The target is a type II toxin-antitoxin system VapC family toxin from Streptomyces.

Target sequence: MARPDHPRSVYLDACCYIDWAEGKHSCAEVVTWLRAAHSGKVKIIASTAMFAEARATGNGRPDPAAEKRIRDLLQEPYVALVDVTRRVGLLSRELGVERPRVKGMDALHLATAIEADAEVFLSRDLKAFSTGELYRGVWIEDPYEFGGEGLFQIPGA

Starting binder sequence: GPERRAAERREFEPRLAELRAALERAVASAGPEDASRLARIDFILLQLERDLALGRLPPEDDEAYDEFRAEIEILEAELRPFIQ

Predicted starting complex, target first:
């Protein structure tokens, strides 16, 4: 199966929110998804646990502006918040039995994505999977550009 | 009151317009090492532009106006070399 170019839903792992808020690593790629979501092209799925996990503390130093940006983004109408239910918790455990390196918050985020039928799961840090792997109906990959939303387009190229 | 909020909107509109112009100048001179930083600024500015245009600043919400102004000031600092 090939990488989805224009999926209708995406789960962004905590590192995506942090990268965007800090302007580092995969921020440029993540922004293309945020722009797509802002314009109604994709729905962002997030666990309510993301409020607790996606913290822009730098290397242990709070950044109040970045913290506010993540908090506010998670409350945008194009972000579908999913509660941590018993069903999500049990699935998280099941994923860890199937893939022992999938554990802790990684398992919770992936279980949430599976339960909400996310088409794509984006993470720089999910080491249990090869980038570009289909797992339980979810395409798992390092952040890539949502088609047509790139900031640096070359006119007439 | 309504007149104070109208004055604040008239203040914010040209500041956002200059930030958008400054961002365009920054993108024109940018290398690949600037991509993430400028992409973040672009999306934050997009959010501010939409919030103002859609009237998402209720007149009675002093904190929302303070936060909006503070965000403008952050972006102005980040884009200062490109502001005319």
């Amino acid at each position: 199966m090939a990488r989805p170019d224009h999926p209708r839903s995406v789960y962004l792992d905590a590192c995506c929110y942090i990268d965007w808020a800090e302007g580092k690593h995969s921020c440029a790629e993540v922004v293309t998804w945020l722009r797509a979501a802002h314009s109604g092209k994709v729905k962002i799925i997030a666990s309510t646990a993301m409020f607790a996990e996606a913290r822009a503390t730098g290397n242990g130093r709070p950044d109040p502006a970045a913290e506010k940006r993540i908090r506010d983004l998670l409350q945008e109408p194009y972000v579908a918040l999913v509660d941590v239910t018993r069903r999500v918790g049990l699935l998280s455990r099941e994923l860890g039995v199937e893939r022992p390196r999938v554990k802790g918050m990684d398992a919770l985020h992936l279980a949430t994505a599976i339960e909400a039928d996310a088409e794509v799961f984006l993470s720089r840090d999910l080491k249990a999977f090869s980038t570009g792997e289909l797992y339980r109906g979810v395409w798992i990959e390092d952040p890539y550009e949502f088609g047509g939303e790139g900031l640096f387009q070359i006119p007439g190229a | 009151g309504p007149e104070r909020r109208a004055a604040e909107r008239r203040e914010f509109e040209p500041r956002l317009a200059e930030l958008r112009a400054a961002l365009e100048r920054a993108v024109a001179s940018a290398g690949p090492e600037d991509a993430s930083r400028l992409a973040r600024i672009d999306f934050i500015l997009l959010q501010l532009e939409r919030d103002l245009a859609l009237g998402r600043l209720p007149p009675e919400d002093d904190e929302a106006y303070d936060e909006f102004r503070a965000e403008i000031e952050i972006l102005e600092a980040e884009l200062r070399p490109f502001i005319q």

Every structure and outcome here reflects how a prediction model sees the interface, and none comes from an experiment.

The first mutant combines A35I, R37T and R50L. Binder A35 rests against target F152, R37 grazes target G23, and R50 lies along target H38 and hydrogen-bonds to it. The calculation strongly disfavors the mutant and finds no reliable binding mode. Losing the hydrogen bond or crowding F152 could be responsible.

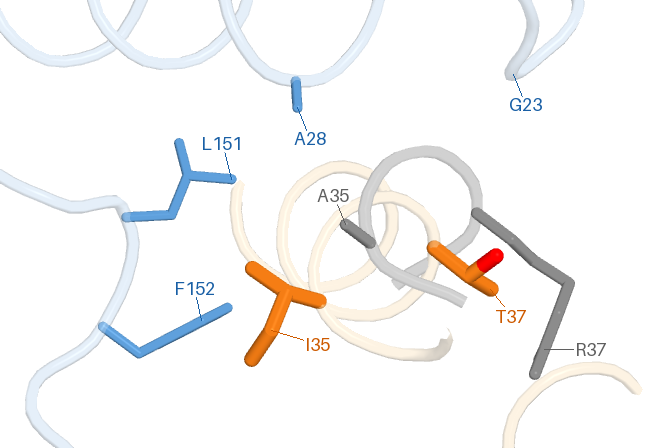
A35I and R37T near target G23, A28, L151 and F152, with old side chains in gray, new ones in orange and target residues in blue. The close-ups each come from a single predicted structure, whose polar contacts are dashed; a bond that most other predictions lack is treated as absent in the text.

Next come A30I, D42S and E71M. Binder A30 brushes target F152, D42 forms a salt bridge with target R35 and touches L151, and E71 pairs with target R69. This mutant is heavily disfavored, with no dependable placement on the target. Removing the acidic partners of both arginines is a plausible cause.

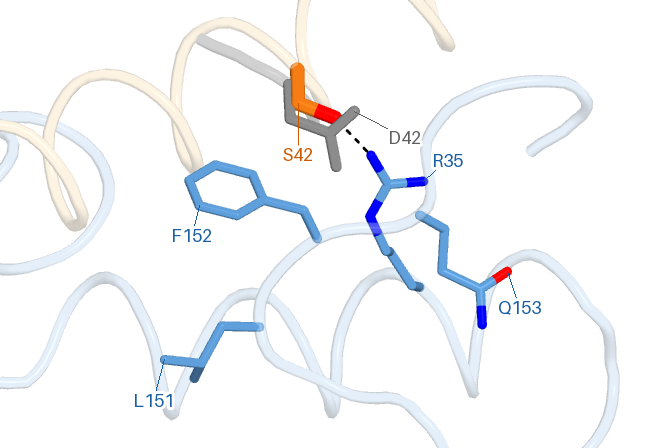
D42S beside target R35, L151, F152 and Q153.

V27F, D42N and F43M alter the binder's contact with target F152, its salt bridge to target R35, and the ring that sits among target W20, L34, R35 and H38, respectively. The calculation comes down firmly against them and cannot settle on a complex. Asparagine lacks the charge and methionine the flat ring, though the effects cannot be separated.

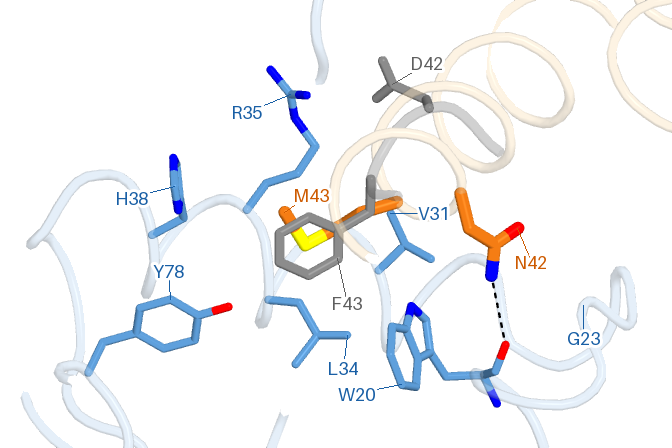
F43M and D42N with target W20, L34, R35 and H38.

A35R alone lengthens the small helix 2 residue that touches target F152. It is favored by the calculation and becomes the best design so far. The arginine lies against target A28 and I154 and forms salt bridges with E29 and E145. It probably helps by reaching acidic groups that are too distant for alanine.

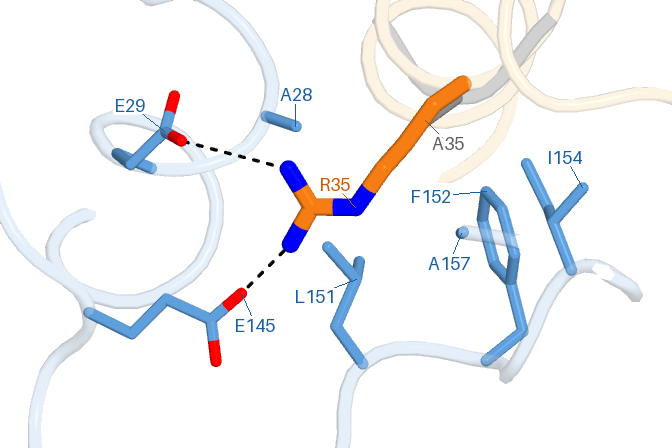
A35R among target A28, E29, E145, F152 and I154.

On that background, the next mutant adds R40Y, D42E and R56H. Binder R40 contacts target W20 through G23, hydrogen-bonds to the A21 backbone and sits near the like charge of R69. D42 pairs with target R35 and touches F152, while loop residue R56 pairs with target E76. The set is strongly disfavored, and no convincing complex emerges. Histidine probably cannot keep the bridge to E76, and glutamate may place its charge differently from aspartate.

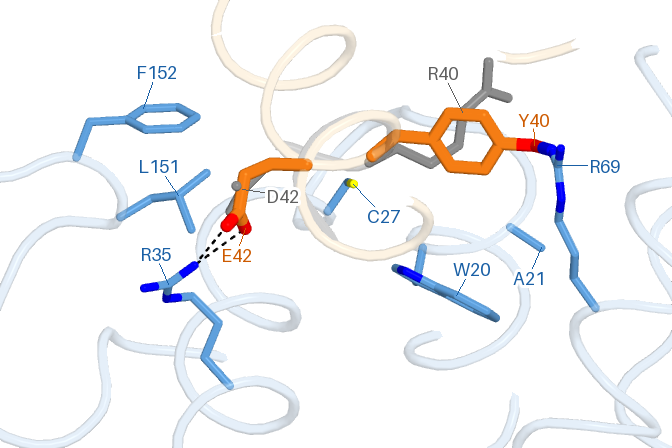
R40Y and D42E near target W20, A21, R35, R69 and F152.

A39M, R40W and E63R follow. Binder A39 touches target A28, V31 and L151, R40 still lies between target W20 and R69, and E63 has no consistent partner. The calculation favors this mutant, and all three substitutions are carried forward. M39 meets target V31 and F152, while W40 hydrogen-bonds to the W20 backbone and lies against G23 and R69. Binder R63 ends up near the like charge of target R71.

Elsewhere, binder I44 gains target W20, Q47 hydrogen-bonds to target E76, and D51 approaches the like charge of target D72. Binder R35 lets go of target A28 and E29, and S36 loses its hydrogen bond to the target H25 backbone. Relieving the repulsion with R69 while adding nonpolar surface may explain the gain, but no single substitution can be credited.

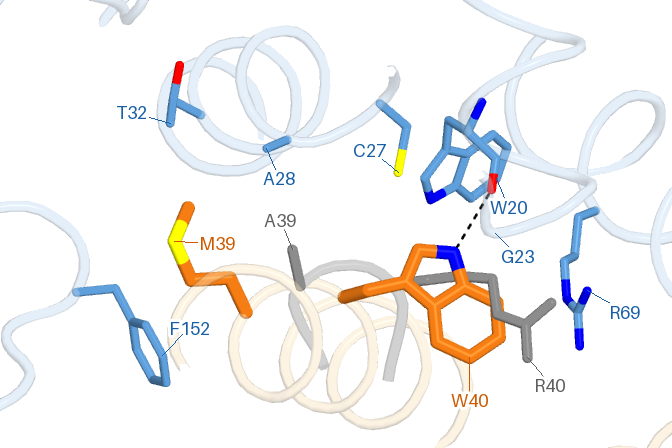
R40W and A39M with target W20, G23, A28, R69 and F152.

In the mutant with A30G, P32Q and L46F, binder A30 and P32 start without lasting target contacts, and L46 leans on target H38. The result is sharply disfavored by the calculation. The binder docks differently, with F46 against target A21, G23 and R69, while G30 and Q32 stay out of contact. The ring may fit poorly beside H38, or the other changes may disturb the start of helix 2.

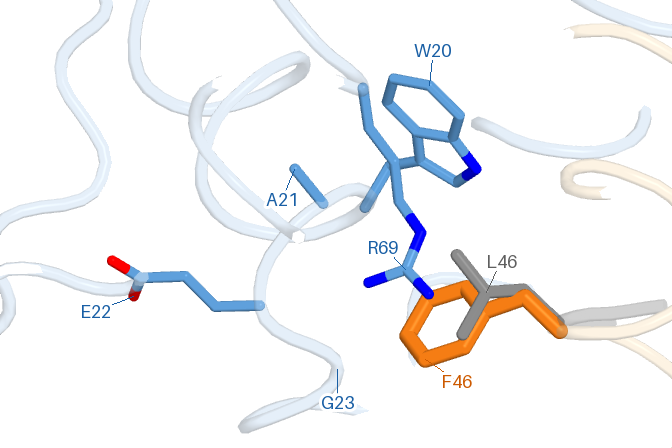
L46F near target A21, G23 and R69, with the old binder laid onto the new pose.

E71I replaces the helix 3 glutamate that touches target K68 and forms a salt bridge with R69. The calculation strongly disfavors this single change and gives no trustworthy binding mode. Isoleucine, like the earlier methionine, offers no charge to this basic patch, which suggests that the salt bridge matters.

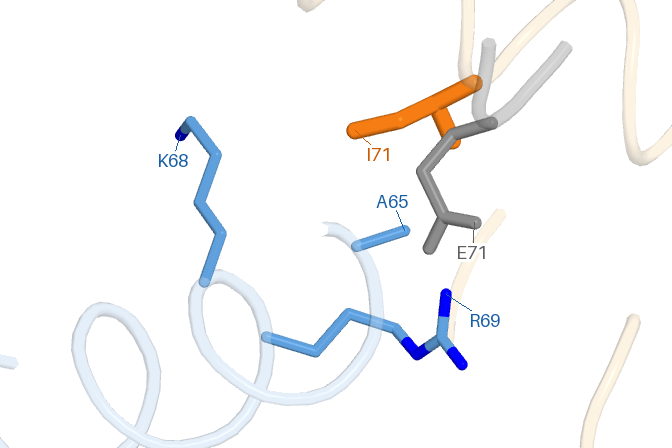
E71I beside target A65, K68 and R69.

F43L changes the binder ring surrounded by target W20, L34, R35, H38 and L73. It too is heavily disfavored, and the model cannot place the binder with confidence. Leucine is hydrophobic, but it probably lacks the size and flat face to fill this pocket.

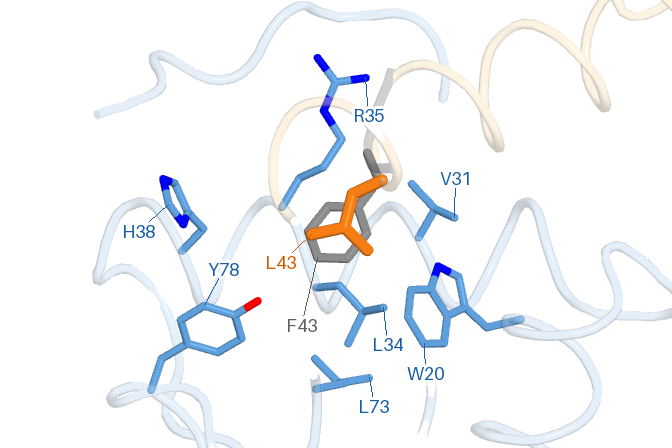
F43L among target W20, L34, R35, H38 and L73.

M39L, D42S and L46V all lie along helix 2, where M39 touches target V31 and F152, D42 pairs with target R35, and L46 meets target H38. The calculation weighs heavily against the combination, leaving the docking unresolved. Each side chain gets shorter and the salt bridge is no longer possible, so several losses may add up.

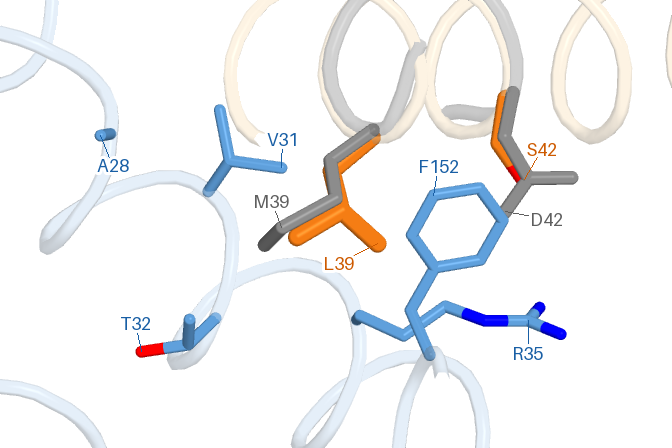
M39L and D42S near target V31, R35 and F152, with the mutant laid onto the earlier design's pose.

I74T modifies a helix 3 residue that only skims target A65 and R69. The calculation is essentially indifferent, and the best design so far keeps its isoleucine. Threonine still brushes R69, so the position seems too peripheral for this swap to matter.

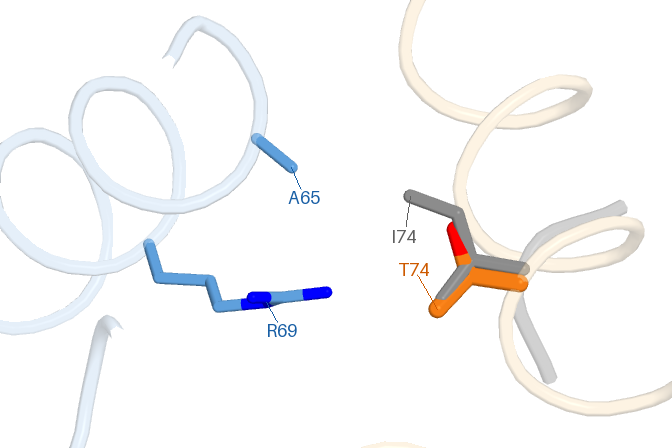
I74T beside target A65 and R69.

The next substitutions are D42Q, I44Y and L48Y. Binder D42 pairs with target R35, I44 nestles against target W20 and R69, and L48 grazes target K68. The mutant is strongly disfavored and yields no credible complex. The charge at 42 is gone again, and the tyrosines may be too bulky.

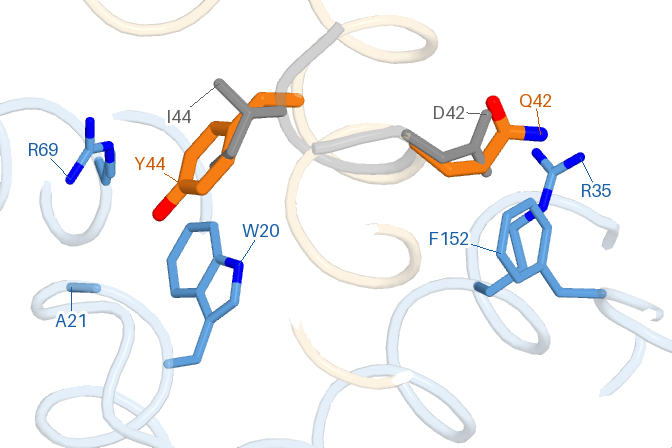
I44Y and D42Q near target W20, R35, R69 and F152, with the mutant laid onto the earlier design's pose.

R35N, L46W and R50Y are made together. Binder R35 by now only lightly touches target F152 and I154. L46 and R50 both contact target H38, and R50 also hydrogen-bonds to it and pairs with target E76. The calculation disfavors this mutant by a wide margin. N35 lies against F152 and W46 against H38, but Y50 hardly reaches H38. Binder W40 and F43 pick up target C27 and V31, respectively, while I44 loses target R69, Q47 loses its hydrogen bond to target E76, and D51 leaves target D72. The added packing apparently does not make up for the lost polar contacts.

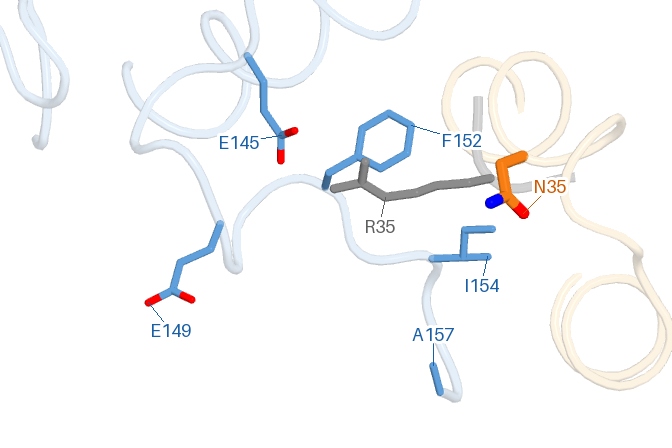
R35N near target E145, F152 and I154.

Another mutant carries A30L, I44A and L46Y. Binder A30 has no persistent contact, I44 touches target W20 and R69, and L46 touches target H38. It is strongly disfavored, with no well-defined binding mode. Alanine may leave a gap by W20, and tyrosine may crowd H38.

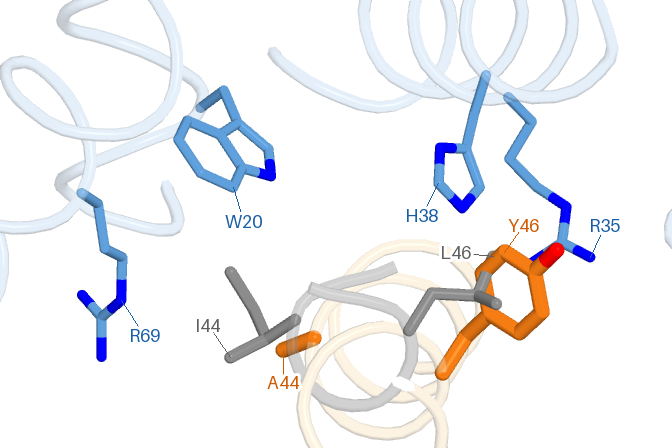
L46Y and I44A with target W20, R35, H38 and R69.

With I44L, Q47R and L54E, the residues replaced are binder I44 against target W20 and R69, Q47 with its hydrogen bonds to target E76 and Y78, and L54 with no regular contact. This mutant is favored by the calculation and takes over as the best design so far. L44 keeps the same neighbors, R47 stretches along target W20 and L73, and E54 stays clear of the target. Binder M39 gains target R35, R50 hydrogen-bonds to the target H38 backbone, and D51 moves away from target D72. Fuller coverage of W20 may outweigh the lost glutamine hydrogen bonds, though the substitutions are not tested separately.

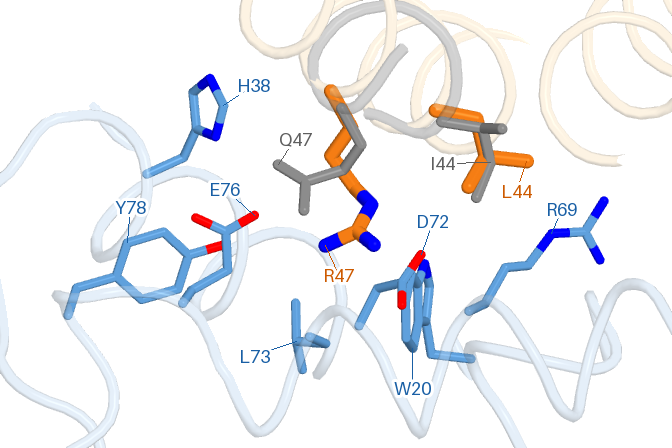
Q47R and I44L among target W20, R69, L73, E76 and Y78.

F43V shrinks the binder residue that contacts target W20, L34, R35 and H38. The calculation strongly disfavors it. Valine keeps W20, L34 and R35 but no longer reaches H38. Binder R47 shifts from target W20 to E76, and R50 loses its hydrogen bond to the H38 backbone, although M39 gains target L151 and W40 gains target V31. As with leucine, an underfilled pocket is the likely problem.

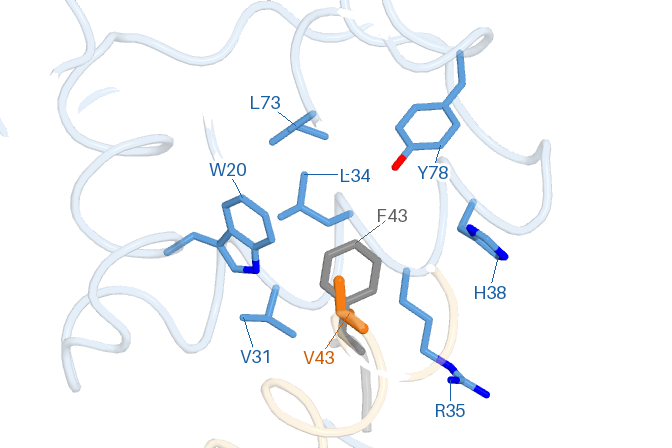
F43V with target W20, L34, R35 and H38.

The best design overall carries A35R, A39M, R40W, I44L, Q47R, L54E and E63R. The calculation favors it greatly over the starting binder, and its predicted interface is confident.

Final binder sequence: GPERRAAERREFEPRLAELRAALERAVASAGPEDRSRLMWIDFLLLRLERDLAEGRLPPEDDRAYDEFRAEIEILEAELRPFIQ

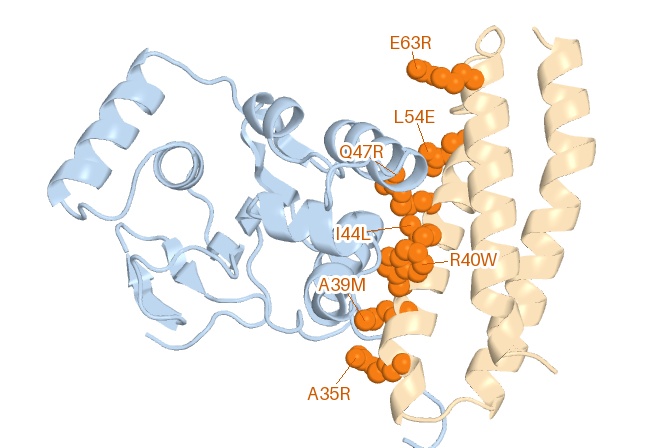
The final complex, with the target in pale blue, the binder in pale orange and side chains that differ from the start as orange spheres.

The predictions favor a binder whose helix 2 covers target W20 and its neighbors, with charged partners around the edges. Single substitutions give the clearest guidance: phenylalanine at binder 43 for the pocket of target W20, L34, R35 and H38, glutamate at 71 for target R69, and arginine at 35 within reach of target E145.

Evidence from combined substitutions is less certain. It supports methionine at binder 39 against target V31 and F152, tryptophan at 40 by target W20 and R69, and leucine at 44 with arginine at 47 over W20. It also suggests keeping D42 for target R35, L46 and R50 for target H38, and R56 for target E76. Smaller aliphatic side chains at 43 and nonpolar ones at 71 are best avoided. Replacing D42 or putting an aromatic residue at 46 also looks risky, since every such mutant is disfavored, though always alongside other changes.